Target, a c-type cytochrome from an unclassified Neptuniibacter (possibly a single domain of the protein): MKLKMKLPLLVLPLLLGEAVYADSQATYQQKCMACHDNGVAGAPKMTDRGAWTARLAERGIEGLYTSALKGRKAMPPKGACFDCSDEQIKRVVDFMVKGN

Starting binder, a nanobody of 125 residues: QVQLVESGGGLVQAGGSLRLSCAASGRTSSIENMGWFRQAPGKEREFVAAINLSDGSTYYADSVKGRFTISRDNAKNTVYLQMNSLKPEDTAVYYCAAMVRLPLGYGGGYSLLYWGQGTQVTVSS

Co-folded model of the target and the binder:
Amino acid sequence: MKLKMKLPLLVLPLLLGEAVYADSQATYQQKCMACHDNGVAGAPKMTDRGAWTARLAERGIEGLYTSALKGRKAMPPKGACFDCSDEQIKRVVDFMVKGN
Amino acid sequence: QVQLVESGGGLVQAGGSLRLSCAASGRTSSIENMGWFRQAPGKEREFVAAINLSDGSTYYADSVKGRFTISRDNAKNTVYLQMNSLKPEDTAVYYCAAMVRLPLGYGGGYSLLYWGQGTQVTVSS
Repeated sequence: MKLKMKLPLLVLPLLLGEAVYADSQATYQQKCMACHDNGVAGAPKMTDRGAWTARLAERGIEGLYTSALKGRKAMPPKGACFDCSDEQIKRVVDFMVKGN
Repeated sequence: QVQLVESGGGLVQAGGSLRLSCAASGRTSSIENMGWFRQAPGKEREFVAAINLSDGSTYYADSVKGRFTISRDNAKNTVYLQMNSLKPEDTAVYYCAAMVRLPLGYGGGYSLLYWGQGTQVTVSS
């Protein structure tokens, strides 16, 4: 099958946004889900909106980035995504805080 | 499934050394990372050290850097935690953990975490 989808120029910004979102979801599933889906060792669950709101109020988004990058308590540095860049980690934190 | 068995815990005086072992069995080819956590009585479990099994990179909590070393023997599916210069604050149950990546879902899979039963380390002053 030789079907190549040619995307018009007007659709390109949507594909970039979808690719960034999908990358964060994939990183969450591959690296973070082991602890954050079931609340392992006190990890705030993805579904626990109050836990994330409380942490934002306490430490702000920059505090959450620092906790994720350097590790905190039971959370390893970068949540054990050791090959993730700092920017990828921050995007996953944003993804988790928004609760998609 | 993955099974993890820790060994090497015990009683040691402050300043001493212990070496913990964690042997993995079962579907070990799916393990991406292995590591150690610890839990003192009445406290939350905390991260100690981890090793990436593909490239050998190691990671440590600040409280143990320079004193603890994690290493691996891939032929035996075993990781070790060499604990030197032990302090009473290191007293805890030490748990081995394995992060497994399964080939399902978006982005090439998802992760699961397996735990061992734990081994007691007691550091007396």

The site comprised a helical stretch of the target, Q29 to C35, and loop residues including V40, K73 to P77, A80, F82 and D83. Nanobody residues are numbered sequentially along the chain. All structures and binding outcomes described here were computed rather than measured.

In the starting model, the nanobody's CDR3 lay along the helix, engaging target Q29, Q30, M33 and A34, while E32 of CDR1 formed a salt bridge with target K31. Binder N33, A50 and Y59 gathered around target F82. From the framework, F37 and F47 met the target loop running from K73 to P77, and W115 rested on target V40. Each mutant was built from, and compared with, the best design up to that point, called the reference.

## Mutant 1: N33->D

N33->D in CDR1 was predicted to bind worse than the reference. The asparagine had donated a hydrogen bond to the backbone of target A80 and lain against target F82, whereas the mutant could not be placed with confidence. Aspartate has nearly the same shape, but it lacks the amide donor and would bring a charge beside an aromatic ring. Either difference may have mattered.

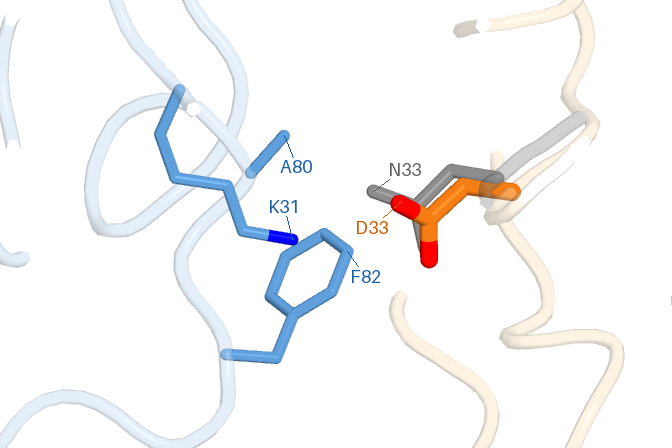
N33->D with target K31, A80 and F82; in the close-ups the old side chain is gray, the new one orange and the target's residues blue. These views use one predicted model apiece and draw its polar contacts as dashes; a bond that most other predictions lack is treated as absent in the text.

## Mutant 2: Y59->W

The Y59->W variant was predicted to bind less avidly than the reference. This CDR2 tyrosine had leaned on target F82, and with tryptophan no reliable binding arrangement emerged. The larger indole ring may have been difficult to accommodate against the loop.

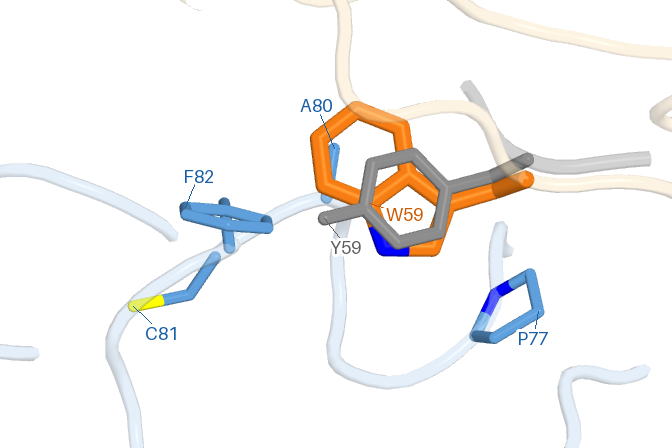
Y59->W with target P77, A80, C81 and F82.

## Mutant 3: R101->M

Predicted binding after R101->M was weaker. In CDR3, the arginine had packed against target Q30 and hydrogen-bonded to it, while holding its positive charge near target K31. Methionine removed both the like charge and the hydrogen-bonding group, but the resulting complex was too uncertain to show why it fared poorly.

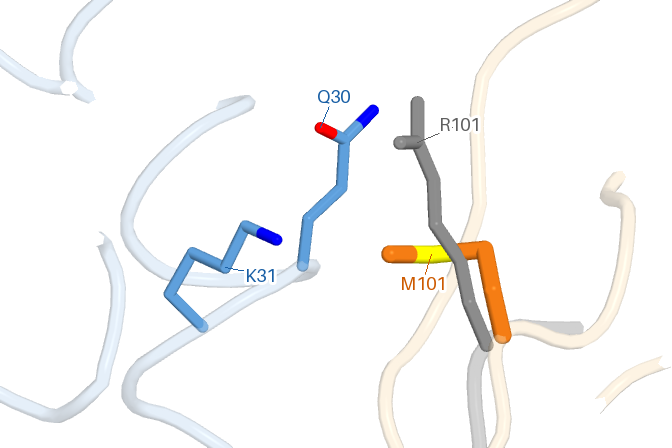
R101->M with target Q30 and K31.

## Mutant 4: N33->R + Y59->F + S111->Y

N33->R + Y59->F + S111->Y gave what was predicted to be a far poorer binder, with no dependable placement on the target. Binder N33 and Y59 had both touched target F82, and S111 in CDR3 had hydrogen-bonded to the backbone of target Q29, Q30 and A34. A tyrosine could hardly occupy the serine's close-fitting position, although the three replacements could not be judged separately.

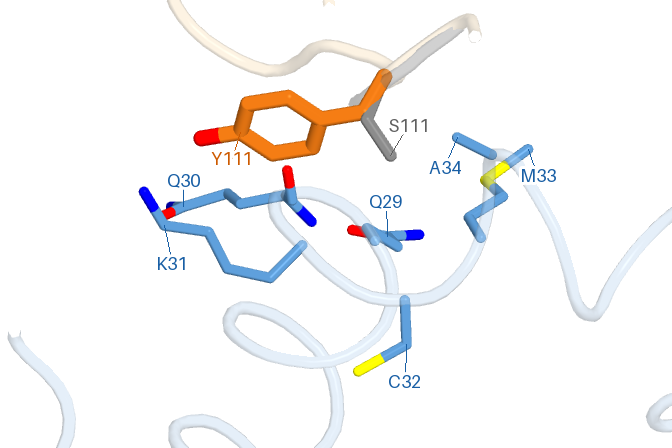
S111->Y, with the variant laid onto the earlier design's pose, beside target Q29 to A34.

## Mutant 5: N52->K

When N52->K was tried, modelled binding rose. The CDR2 asparagine had made no consistent contact, whereas lysine lay against target F82 and formed a salt bridge with target D83. Its hydrocarbon stem and charged tip appeared well matched to an aromatic residue with an acidic neighbor. This mutant became the reference.

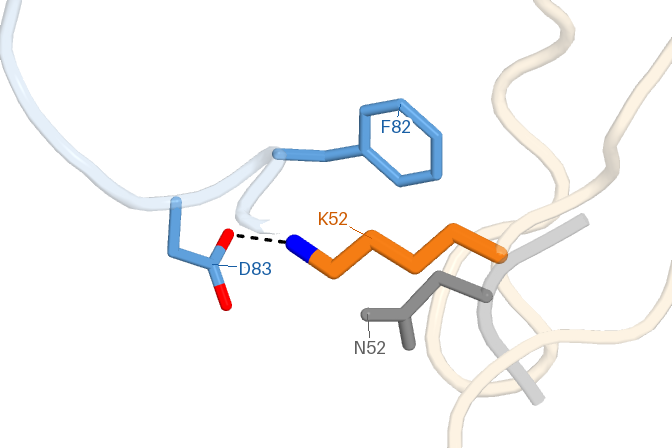
N52->K with target F82 and D83.

## Mutant 6: Y106->R

With Y106->R, the predicted association seemed to hold. The CDR3 tyrosine had only grazed target Q29, and arginine found no lasting partner, so the position probably contributed little. The tyrosine was retained.

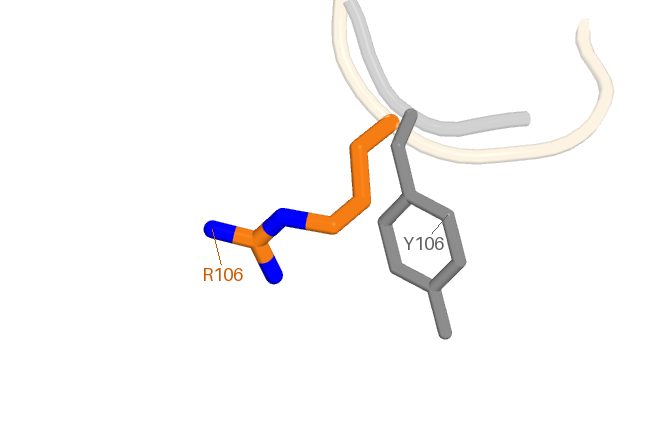
Y106->R, with no target residue close enough to be drawn.

## Mutant 7: R101->I + Y110->H + S111->R

R101->I + Y110->H + S111->R was computed to be worse than the reference. Within CDR3, isoleucine lost the hold that R101 had on target Q30, and histidine touched target Q29 where Y110 had covered target M33. Arginine at 111 gave up the serine's hydrogen bonds to target Q29, Q30 and A34 for bonds to the backbone of target K31 and A80, bringing its charge close to that lysine. Binder M99 also lost contact with target A80. The new bonds apparently did not repay these losses, but no single replacement could be blamed.

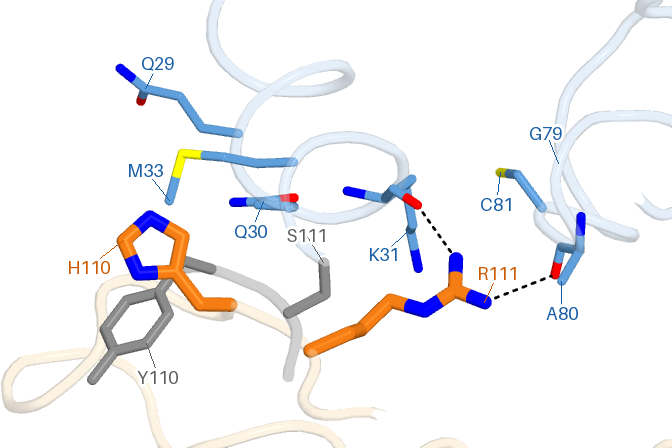
S111->R and Y110->H with target Q29, Q30, K31, M33 and A80.

## Mutant 8: G108->N + G109->P + L113->G

The G108->N + G109->P + L113->G variant was expected to bind less avidly than the reference, and its position on the target was left unresolved. The backbone of binder G108 had hydrogen-bonded to target Q30, while G109 had brushed target Q29 and Q30, and L113 had skimmed target A34, C35 and V40. Removing two glycines, one in favor of a rigid proline, and adding another elsewhere may have reshaped CDR3.

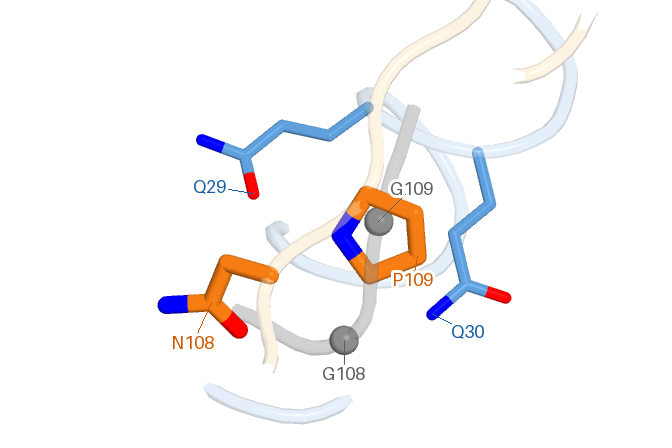
G109->P and G108->N with target Q29 and Q30.

## Mutant 9: Y59->I

Binding after Y59->I was predicted to be stronger. Tyrosine had packed on target F82, whereas isoleucine fitted against both A80 and F82. Binder S57 now reached target F82, and framework E44 gained a salt bridge with target K73. In exchange, binder A50 left target F82, M99 left target A80, and K52 lost its salt bridge with target D83. The compact, branched side chain seemed to let the nanobody settle differently on the loops, and this mutant became the reference.

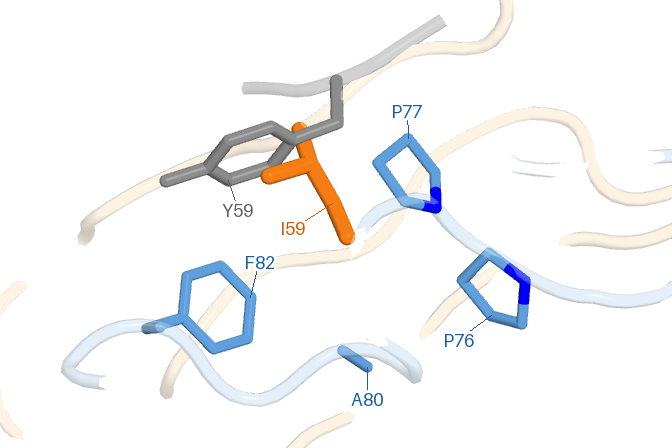
Y59->I with target P76, P77, A80 and F82.

## Mutant 10: M99->K

M99->K yielded a poorer binder in the prediction. The CDR3 methionine had been in only slight contact with target Q30 and K31. Lysine hydrogen-bonded to the backbone of target K31 and G79, and binder S111 gained a bond to the backbone of target Q30. These gains did not explain the decline; the cost of shedding water from a charged amine may have outweighed them.

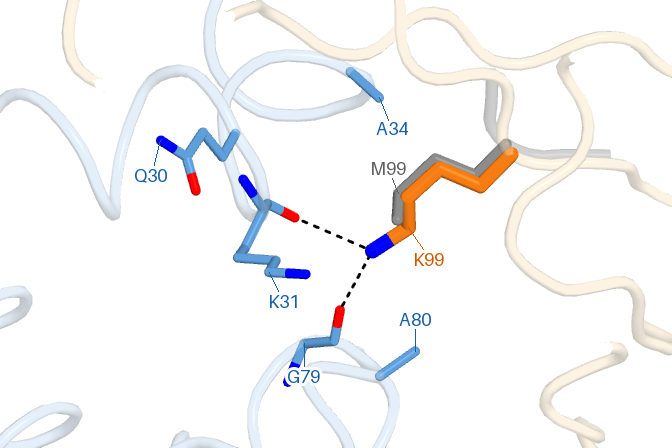
M99->K with target Q30, K31, A34, G79 and A80.

## Mutant 11: S57->N + R101->L + G109->Y

On trying S57->N + R101->L + G109->Y, binding rose in the model. Asparagine at 57 touched target F82, as serine had. Leucine preserved the packing of R101 on target Q30 without its positive charge near target K31, and tyrosine at 109 packed on Q30 where glycine had scarcely reached. Relief of repulsion and fuller coverage of Q30 were both plausible causes, though this mutant could not distinguish them. All three replacements were carried into the new reference.

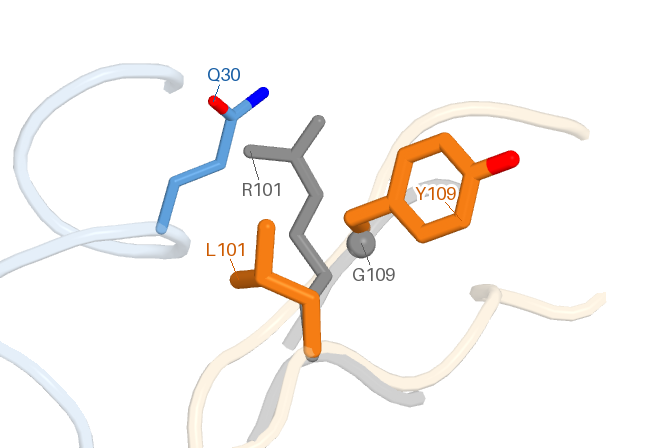
R101->L and G109->Y with target Q30.

## Mutant 12: L104->F

With L104->F, the modelled association seemed unchanged. Phenylalanine turned a glancing contact between this CDR3 position and target Q29 into proper packing, but a ring on that polar side chain apparently added little. Leucine was kept.

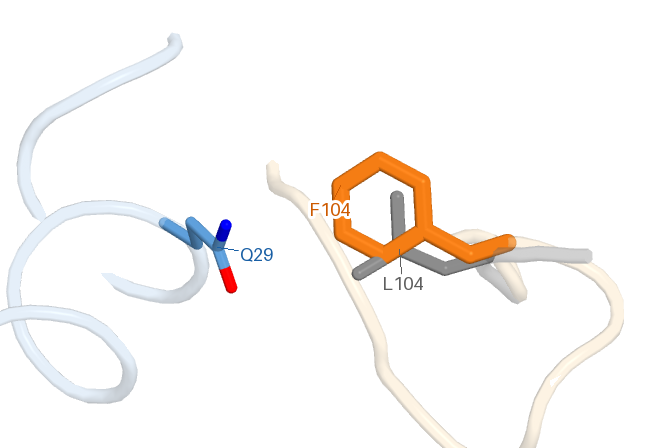
L104->F with target Q29.

## Mutant 13: Y109->L + Y110->E + L113->W

Y109->L + Y110->E + L113->W was predicted to be far worse than the reference. Binder positions 109 and 110 still touched target Q30 and M33, respectively. Tryptophan packed on target A34, which leucine had only skimmed, and framework R45 gained a main-chain hydrogen bond with target A74. The contacts therefore gave no clear reason for so large a fall. A carboxylate against the nonpolar target M33 was one suspect, and crowding by tryptophan another.

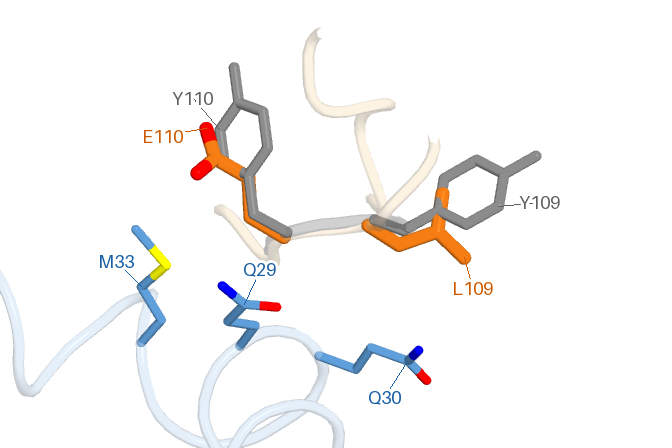
Y110->E and Y109->L with target Q29, Q30 and M33.

## Mutant 14: Y109->R

The Y109->R variant was expected to bind about as well as the reference. Arginine made only marginal contact with target Q29 and Q30, so the tyrosine's packing on Q30 appeared dispensable. Tyrosine nevertheless remained in the reference.

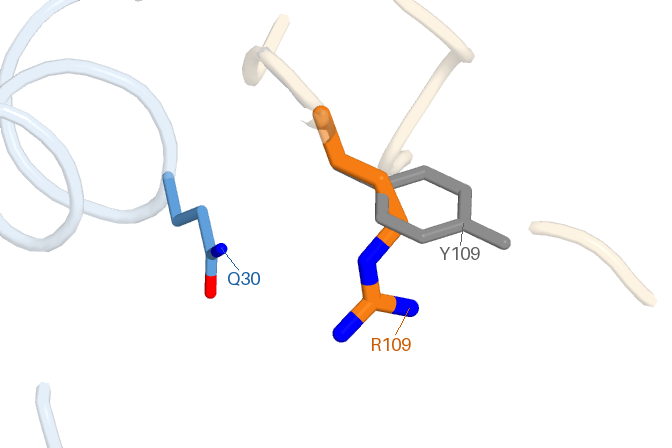
Y109->R with target Q30.

## Mutant 15: I59->Y

Predicted binding after I59->Y was much weaker. The restored tyrosine touched target F82 but no longer A80. Binder A50 returned to target F82 and K52 regained its salt bridge with target D83, while K52 and N57 both lost their packing on F82. This largely reversed the changes around F82 seen in mutant 9, suggesting that the fit around the ring mattered more than the salt bridge.

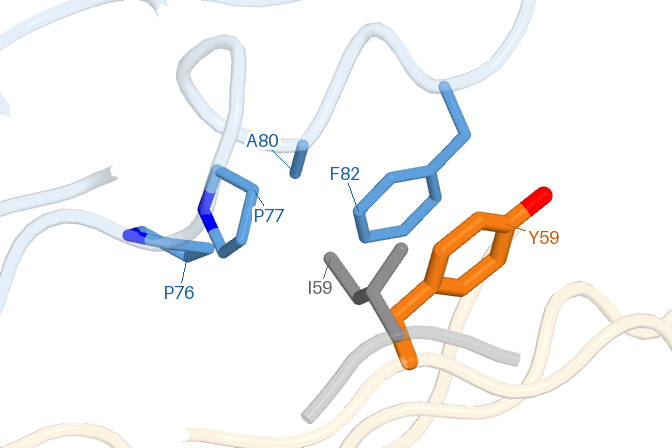
I59->Y with target P76, P77, A80 and F82.

## Mutant 16: N57->S

N57->S gave a binder predicted to be on par with the reference. Both small polar residues lay against target F82, and asparagine was retained. Since neither this reversion nor Y109->R carried a predicted cost, R101->L became the most probable source of the gain in mutant 11, although it was never tested alone.

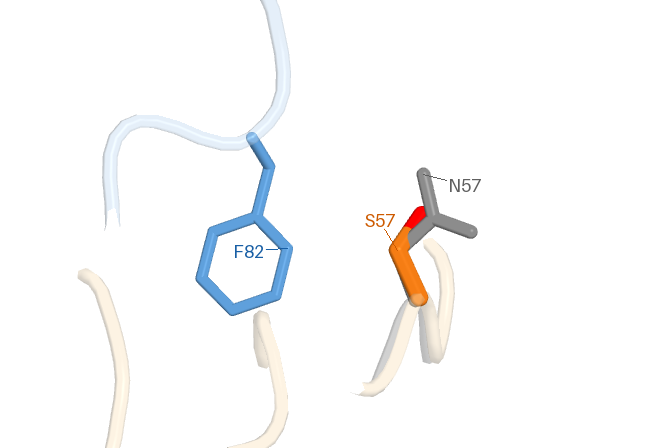
N57->S with target F82.

## Mutant 17: I59->T

When I59->T was tried, computed binding held steady. Threonine kept the contact with target F82 but not that with A80. Both residues branch at the beta carbon, so compact shape probably counted for more than hydrophobicity or the A80 contact itself. Isoleucine stayed in place.

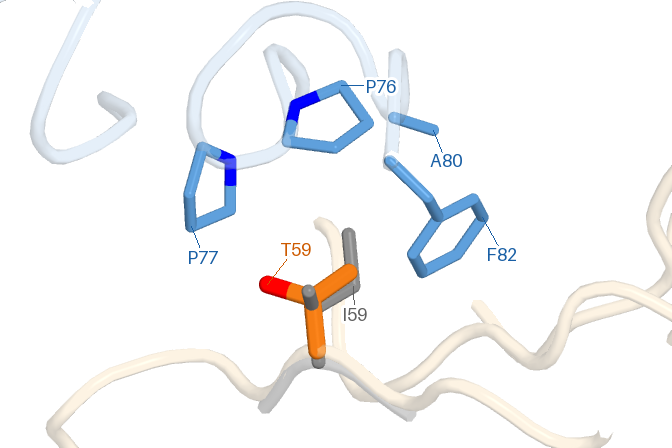
I59->T with target P76, P77, A80 and F82.

## Mutant 18: L101->F

With L101->F, the predicted association seemed to deteriorate. Leucine had packed on target Q30; phenylalanine extended to target K31 as well, but binder S111 lost its own packing on Q30. The ring may have disturbed the seating of CDR3 on the helix. Together with the earlier methionine result, this suggested that position 101 required a particular shape as well as a lack of charge.

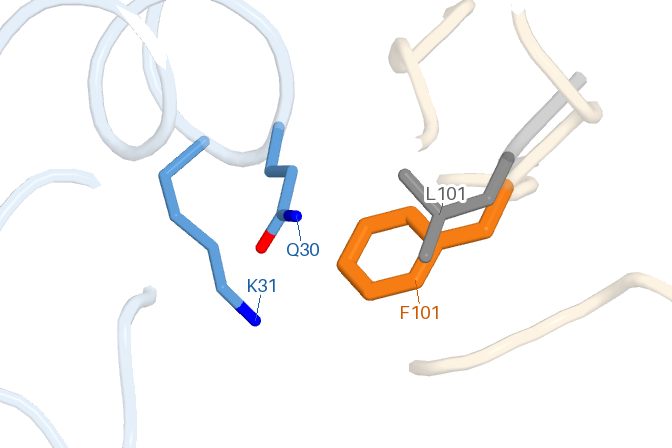
L101->F with target Q30 and K31.

## Mutant 19: I59->W

I59->W was computed to be far worse than the reference. Tryptophan spread over target P77, K78, A80, C81 and F82, whereas isoleucine had packed only on A80 and F82. A wider footprint thus did not mean a better predicted binder. As with tyrosine, the large ring probably kept the surrounding residues from settling against the loop.

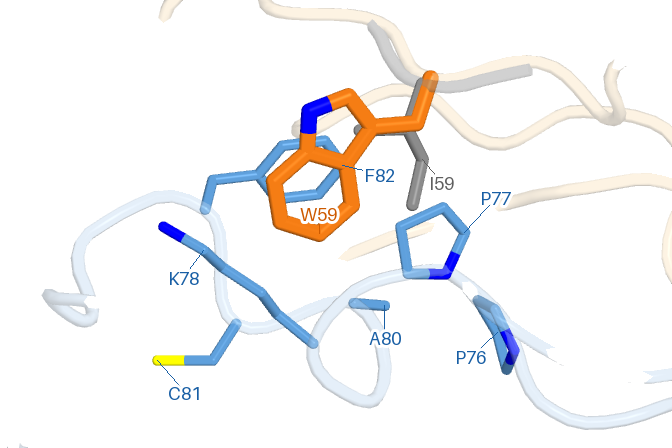
I59->W with target P76, P77, K78, A80, C81 and F82.

## The resulting design

The best design overall was mutant 11, which differed from the start by N52->K + S57->N + Y59->I + R101->L + G109->Y. It was predicted to bind far better than the starting nanobody, with moderate confidence in the modelled interface.

Its sequence: QVQLVESGGGLVQAGGSLRLSCAASGRTSSIENMGWFRQAPGKEREFVAAIKLSDGNTIYADSVKGRFTISRDNAKNTVYLQMNSLKPEDTAVYYCAAMVLLPLGYGGYYSLLYWGQGTQVTVSS

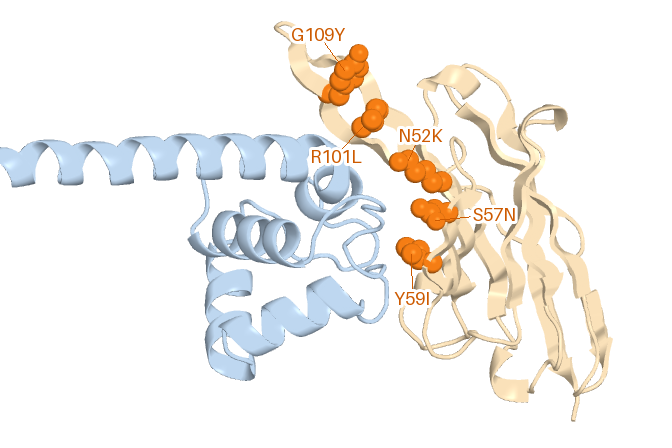
The whole final complex, with the target pale blue, the binder pale orange and the side chains that differ from the start as orange spheres.

## What the target asked of a binder

Around target F82, the predictions favored a close fit by binder N33, K52, N57 and I59. Position 59 gave the clearest lesson: compact, branched isoleucine or threonine did well, while tyrosine and tryptophan did poorly. Lysine was preferred to asparagine at 52, although its salt bridge with target D83 did not persist. Position 57 accepted serine or asparagine, and position 33 was better left as asparagine than made acidic.

On the helix, the favored arrangement had leucine at binder position 101 against target Q30, tyrosine at 110 over target M33, and a small serine at 111 hydrogen-bonding to the helix backbone. The evidence for these choices came largely from combined replacements and was less certain. Binder positions 104, 106 and 109 tolerated the single replacements tried. The framework completed the interface, with F37 and F47 on the target loop around A74, E44 and E46 at target K73, and W115 on target V40, though none of these was varied.

The predictions argued against large rings at binder position 59, phenylalanine or methionine at 101, and lysine at 99. More tentatively, they disfavored bulky residues at 111, an acid at 110, positive charge near target K31 and changes likely to reshape the CDR3 backbone. Throughout, they rewarded side chains that suited the available space more reliably than those that simply added contacts.